Biochemist: The target is the phosphoserine phosphatase RsbU N-terminal domain-containing protein from Actinomycetes.

Target sequence: MSELDDLARSYRVGFLRYLARHEESALASGYELGRSAVVEGLSLLELARVHHEVLLEALQRTPAEDLAAVATGASEFLLEVLATYDMAQRGFRPG

Starting nanobody, numbered sequentially like the target: QVQLVETGGGLVQAGGSLRLSCAASGRNLSIRIMAWFRQAPGTEREFVALISRAGSADYADSVKGRFVISRDNDKNMAYLQMNSLKSEDTAIYYCGAHVLRRDSSGGLVYAGDYWGQGTQVTVSS

Structural biologist: Every structure and outcome here is a computed prediction, and no binding has been measured.

Biochemist: What does L108E do in the nanobody's CDR3?

Structural biologist: It ranks far worse than the starting design, which remains the parent. Leu108 rests against the target's Glu76 and hydrogen-bonds to it through the backbone. With glutamate there, no reliable pose emerges, plausibly because one acid now faces another.

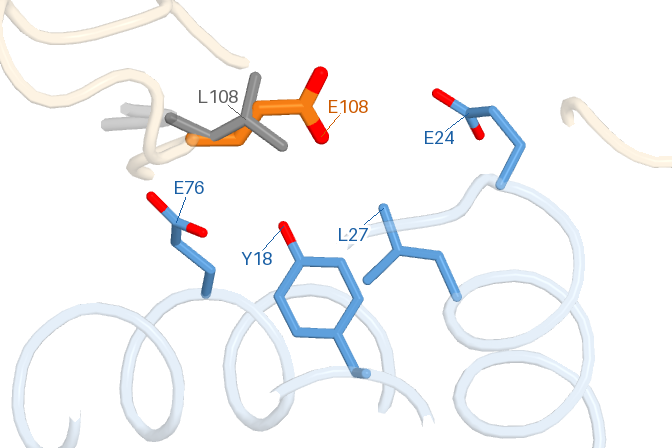
L108E laid onto the parent's pose near target Tyr18, Glu24, Leu27 and Glu76, with the old side chain gray, the new one orange and target residues blue. Here and below, any dashes link polar atoms that lie close in one sampled model; some don't hold up in repeat predictions, and the text doesn't count them.

Biochemist: And G107A, next door?

Structural biologist: This ranks better and becomes the parent. Gly107 only grazes the target's Glu76, while alanine brushes Thr72 as well. The methyl group might steady the loop, but such light contacts explain little.

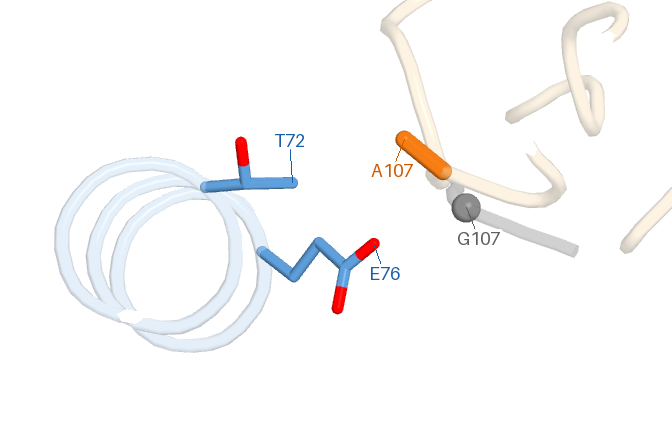
G107A with target Thr72 and Glu76.

Biochemist: How does S30D fare in CDR1?

Structural biologist: It also ranks better, so it is carried forward. Ser30 has no consistent contact, and aspartate brings a like charge near the target's Glu24, which hardly explains a gain. The benefit may be indirect: the binder's Ala97 and Tyr114 gain backbone hydrogen bonds to target Arg90, its Tyr110 settles against target Asp86, and its Asp113 no longer sits close to that acid.

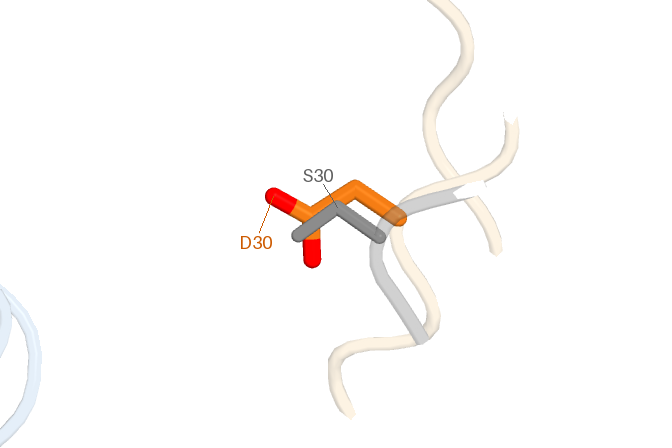
S30D, with no target residue close enough to be drawn.

Biochemist: What about a larger side chain in CDR1, with A35W?

Structural biologist: The design ranks worse, and the parent stands. Tryptophan presses against the target's Met87, which alanine only skims. However, the binder's Arg32 stops packing against target Glu80, Phe37 leaves target Gly91, and Ala97 loses its bond to target Arg90. The big ring seems to unsettle the surrounding fit.

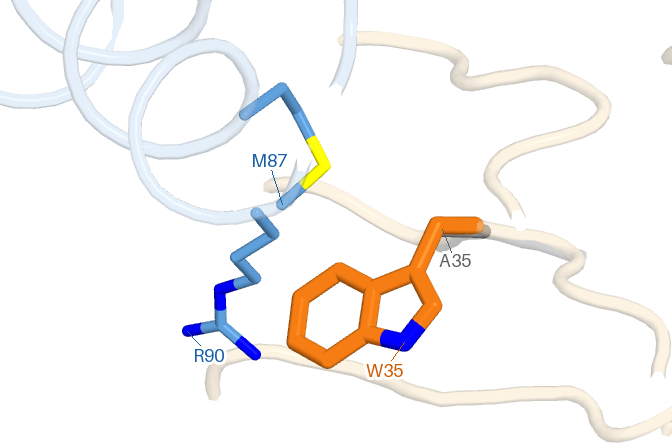
A35W with target Met87 and Arg90, the old binder laid onto the new pose.

Biochemist: In CDR2, L50I swaps leucine for its isomer. What happens?

Structural biologist: It ranks worse and is dropped. Leu50 nestles against the target's Met87 and Phe92, whereas isoleucine makes only glancing contact with Tyr31 and Met87. The binder's Asp58 also loses Phe92. Both side chains are hydrophobic, so shape probably matters: isoleucine branches closer to the backbone.

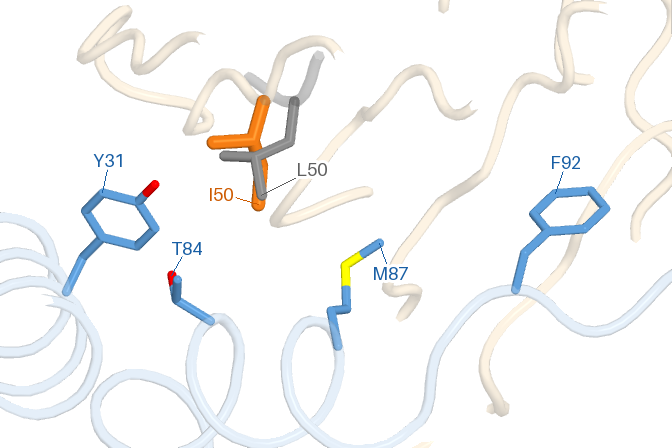
L50I with target Tyr31, Thr84, Met87 and Phe92.

Biochemist: Back in CDR3, what comes of Y110H?

Structural biologist: Histidine ranks worse, so tyrosine stays. Tyr110 lies against the target's Asp86 and hydrogen-bonds to both Asp86 and Arg90. The shorter histidine just brushes Leu79 and Asp86, apparently unable to reach as far. A new salt bridge from binder Arg102 to target Glu76 does not compensate.

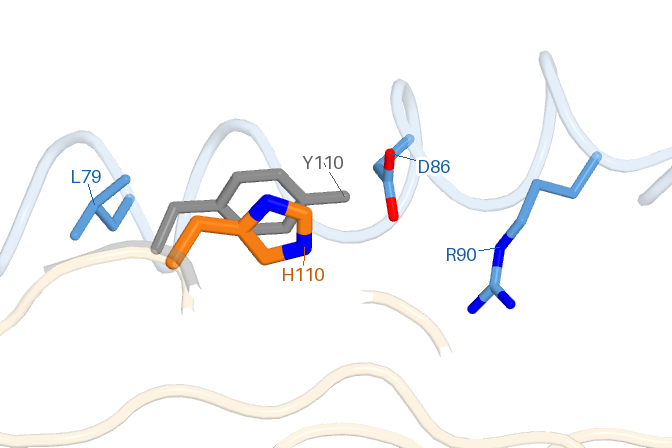
Y110H with target Leu79, Asp86 and Arg90.

Biochemist: And Y110D at the same position?

Structural biologist: That ranks far worse, and the model cannot place the nanobody with confidence. Aspartate is shorter still and would bring negative charge toward the target's Asp86. Together, these mutations suggest that this parent benefits from tyrosine's reach and neutral ring, so it keeps Tyr110.

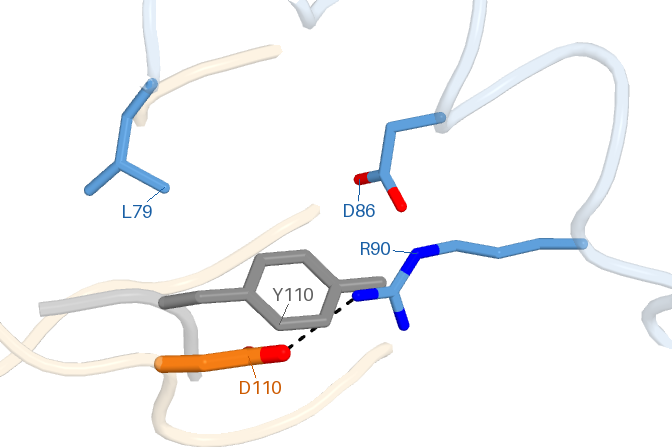
Y110D with target Leu79, Asp86 and Arg90.

Biochemist: How about S52D in CDR2?

Structural biologist: It is set aside, ranking far worse. Ser52 tucks against the target's Tyr31, but the aspartate variant has no dependable pose. A charged group could be costly to bury against that ring, especially with the target's Glu32 nearby.

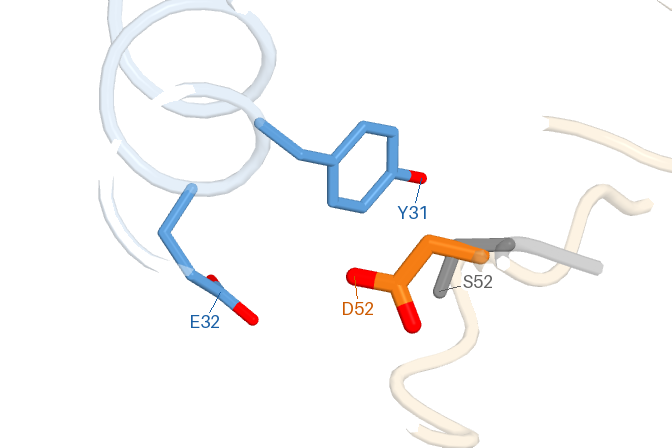
S52D with target Tyr31 and Glu32.

Biochemist: What does D58P do, further along that loop?

Structural biologist: Proline ranks far worse and is not kept. Asp58 forms a salt bridge with the target's Arg35 and packs against Arg35 and Phe92. Proline touches Tyr31 and Arg35 but cannot pair with the charge. The nanobody shifts, pulling its Phe47 off target Phe92 and its Leu50 off target Met87. The missing charge, the constrained backbone or both could be responsible.

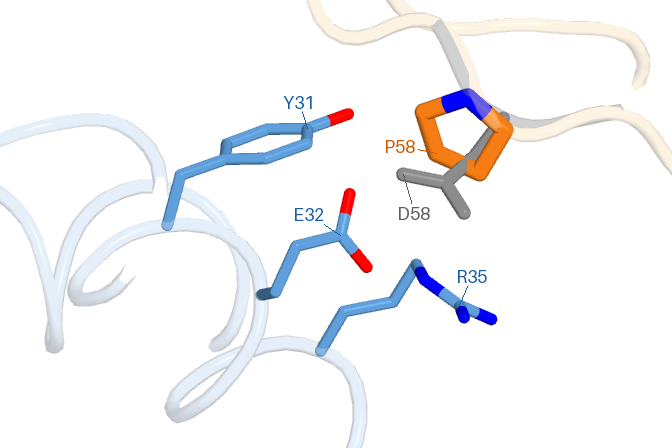
D58P with target Tyr31, Glu32 and Arg35, the old binder laid onto the new pose.

Biochemist: The next trial puts an aromatic ring in CDR2, with L50Y.

Structural biologist: The result ranks far worse, leaving the parent unchanged. Tyrosine keeps leucine's contact with the target's Met87 but trades Phe92 for Thr84. Meanwhile, binder Phe37 comes away from target Arg90, and binder Arg53 loses its salt bridge to target Glu24. As with isoleucine, a different shape seems to suit this spot poorly.

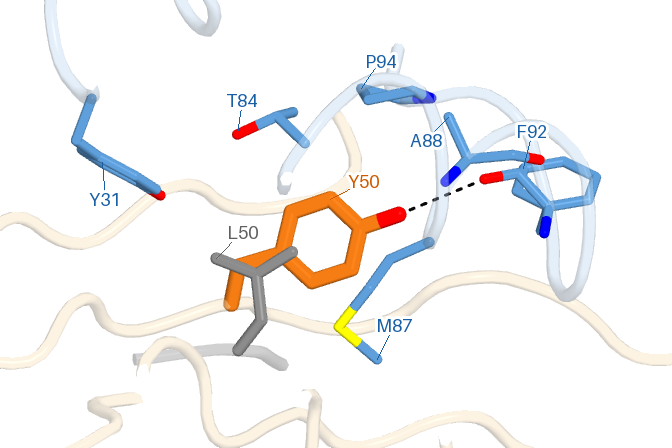
L50Y with target Tyr31, Thr84, Met87 and Phe92.

Biochemist: What about D113T, near the end of CDR3?

Structural biologist: It ranks better, giving a new parent that carries G107A, S30D and D113T. Asp113 packs against the target's Arg90 and forms a salt bridge with it. Threonine gives up the bridge, keeps the packing and hydrogen-bonds to target Asp86. A neutral hydroxyl may suit a spot flanked by opposite charges better than an acid does. The gain comes even though the binder's Tyr110 loses its hold on Asp86 and its Ala97 loses the bond to Arg90.

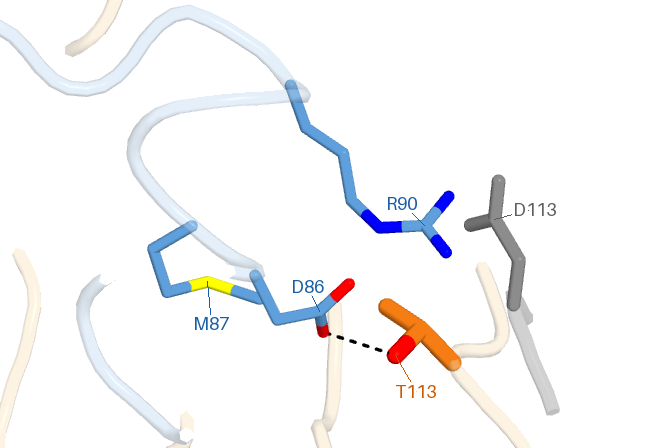
D113T with target Asp86, Met87 and Arg90.

Biochemist: R32K in CDR1 keeps the positive charge. How does it rank?

Structural biologist: Far worse, so arginine stays. Arg32 forms salt bridges with the target's Glu24 and Glu80 and also packs against Glu80. With lysine, the predicted pose is uncertain. Charge alone appears insufficient; arginine's broad guanidinium group can span two acids more readily than lysine's single amino group.

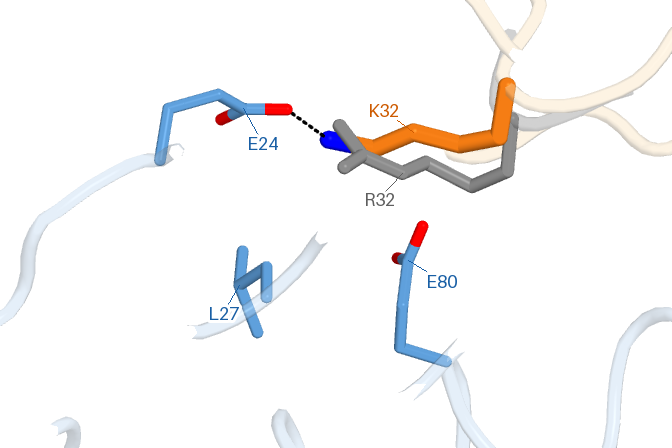
R32K with target Glu24, Leu27 and Glu80.

Biochemist: What follows from L50G, which removes that side chain?

Structural biologist: This one ranks far worse too and is discarded. Leucine's packing against the target's Met87 and Phe92 disappears, leaving only a faint contact with Tyr31. The pose moves, with binder Phe37 losing target Arg90 and Gly91, and binder Phe47 swapping target Phe92 for Arg35. The interface seems to rearrange around the gap.

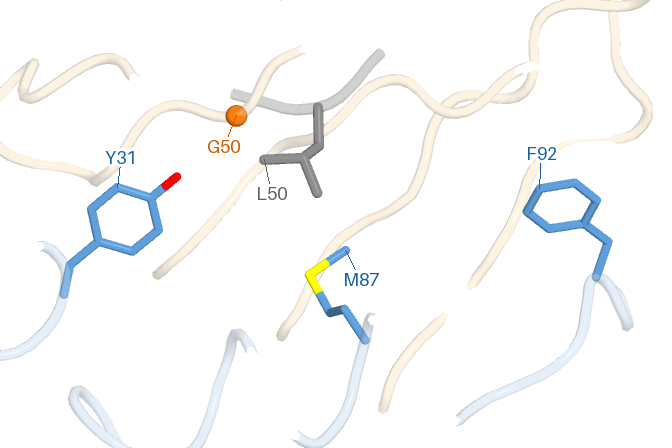
L50G with target Tyr31, Met87 and Phe92.

Biochemist: A107G reverses an earlier mutation. What is the effect?

Structural biologist: It ranks about the same, and the parent keeps its alanine. Either residue only brushes the target's Thr72 and Glu76, although with glycine the binder's Arg32 stops packing against target Glu80. Alanine's earlier advantage is not evident in this background, so I would not treat it as essential.

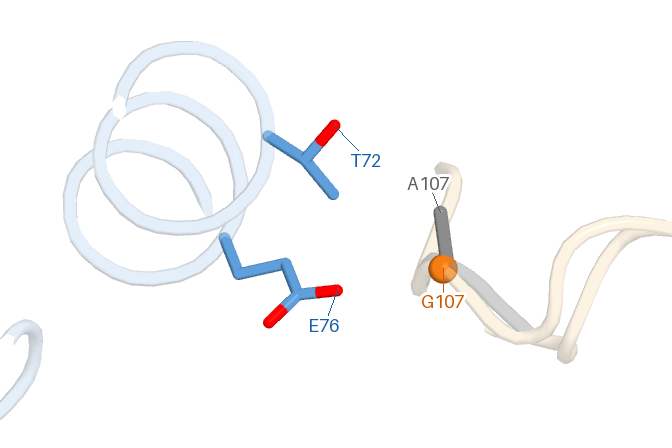
A107G with target Thr72 and Glu76.

Biochemist: And L108I beside it?

Structural biologist: Isoleucine ranks far worse, and leucine is retained. It still lies against the target's Glu76, but the backbone hydrogen bond is lost and the pose shifts. Binder Arg32 and Phe37 lose their packing against target Glu80 and Gly91, respectively. So charge is probably only part of the story with L108E: leucine's shape may help position the backbone.

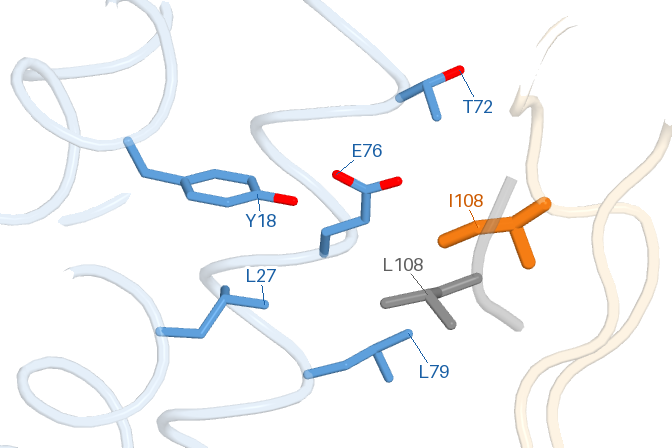
L108I with target Tyr18, Leu27, Thr72, Glu76 and Leu79.

Biochemist: How does L50Y do now that the parent has Thr113?

Structural biologist: Again it ranks far worse and is left behind. Tyrosine contacts the target's Arg35, Thr84 and Met87, but target Phe92 loses its packing with binder positions 47, 50 and 58. Every substitution tried at position 50 gives up that residue's contact with Phe92, which suggests why leucine is favored.

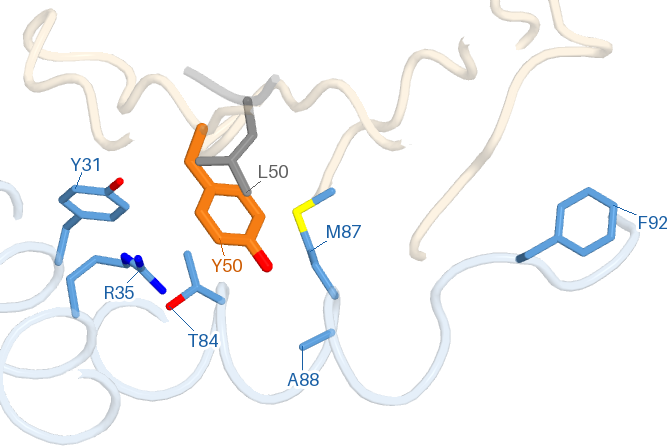
L50Y with target Tyr31, Arg35, Thr84, Met87 and Phe92.

Biochemist: What happens with S52G?

Structural biologist: It ranks worse, so serine remains. Glycine hardly reaches the target's Tyr31, where serine packs, and the binder's Leu50 slips off target Met87. Taken with S52D, this points to a preference for a small, uncharged side chain that still meets the ring.

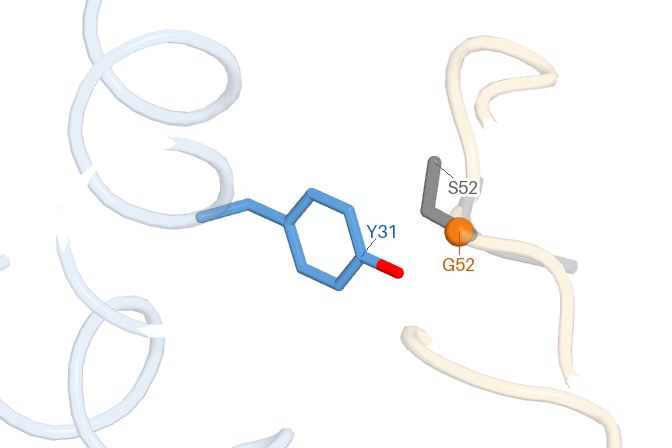
S52G with target Tyr31.

Biochemist: And H98S, near the start of CDR3?

Structural biologist: The mutation ranks far worse and is not adopted. His98 sits against the target's Ala83 and Asp86 and hydrogen-bonds to Asp86. Serine merely grazes Met87, and binder Arg53 loses its salt bridge to target Glu24. Serine is polar too, but presumably too short to fill the space or reach the acid.

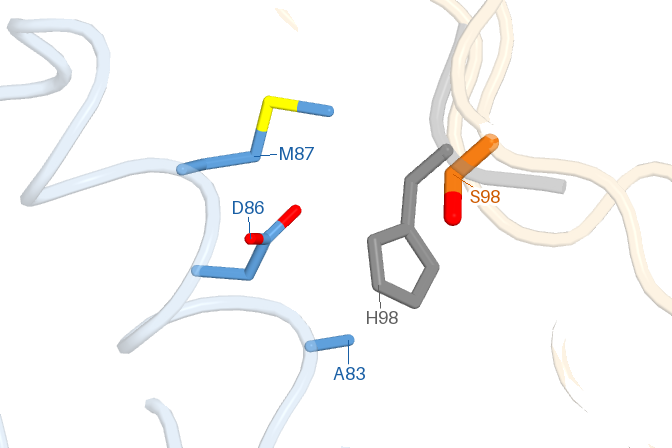
H98S with target Ala83, Asp86 and Met87.

Biochemist: What does R102K do in the same loop?

Structural biologist: The ranking is essentially unchanged, and the parent stays. Arg102 only skims the target's Glu76, and lysine makes no lasting contact. The swap that costs so much at position 32 matters little here, probably because this arginine is peripheral.

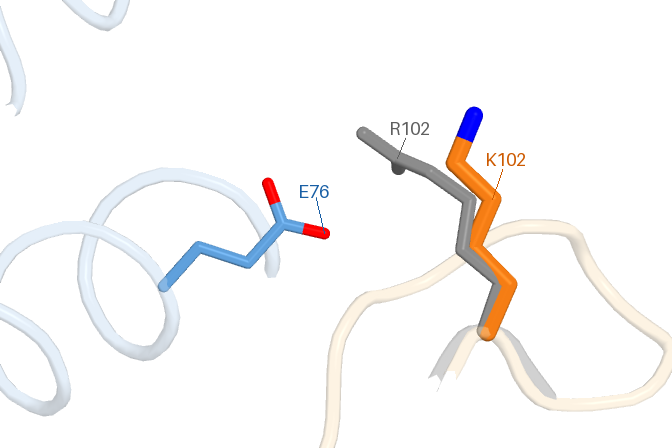
R102K with target Glu76.

Biochemist: Which design comes out best overall?

Structural biologist: The one carrying S30D, G107A and D113T. It ranks far better than the start, and its interface is predicted with confidence.

Final sequence: QVQLVETGGGLVQAGGSLRLSCAASGRNLDIRIMAWFRQAPGTEREFVALISRAGSADYADSVKGRFVISRDNDKNMAYLQMNSLKSEDTAIYYCGAHVLRRDSSGALVYAGTYWGQGTQVTVSS

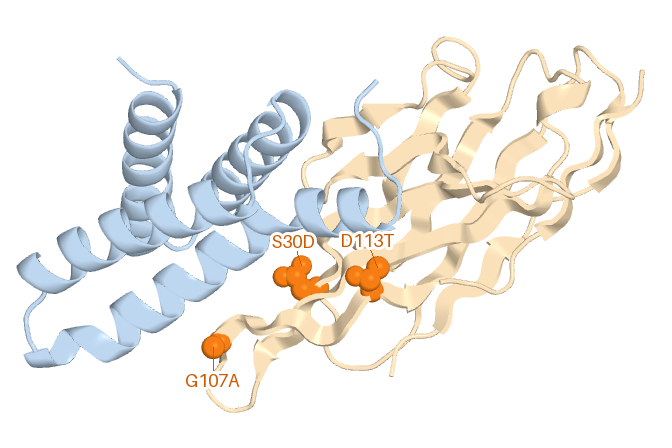
The final complex, with the target pale blue, the binder pale orange and the side chains that differ from the start as orange spheres.

Biochemist: So what does this target want from a binder?

Structural biologist: The predictions favor a closely fitted hydrophobic center, with binder Leu50 against target Met87 and Phe92, supported by Ile33 and Phe47. Around it they favor matched charges: binder Arg32 between target Glu24 and Glu80, Arg53 at target Glu24, and Asp58 at target Arg35. The binder's small Ser52 suits target Tyr31, and its Leu108 suits target Glu76.

At the target's Asp86 and Arg90, they favor the binder's His98 and neutral Thr113 as hydrogen-bond partners for the acid, with Phe37 and Trp115 against the arginine. Binder Tyr110 outranks its replacements, though its contacts fade after D113T. Asp30 helps for unclear reasons, while positions 102 and 107 tolerate the modest swaps tried.

The predictions argue against acids at binder positions 52, 108 and 110, bulky rings at 35 and 50, proline at 58, and trimming the side chains at 50, 52 or 98. Where the fit is close, even isoleucine for leucine or lysine for arginine is disfavored.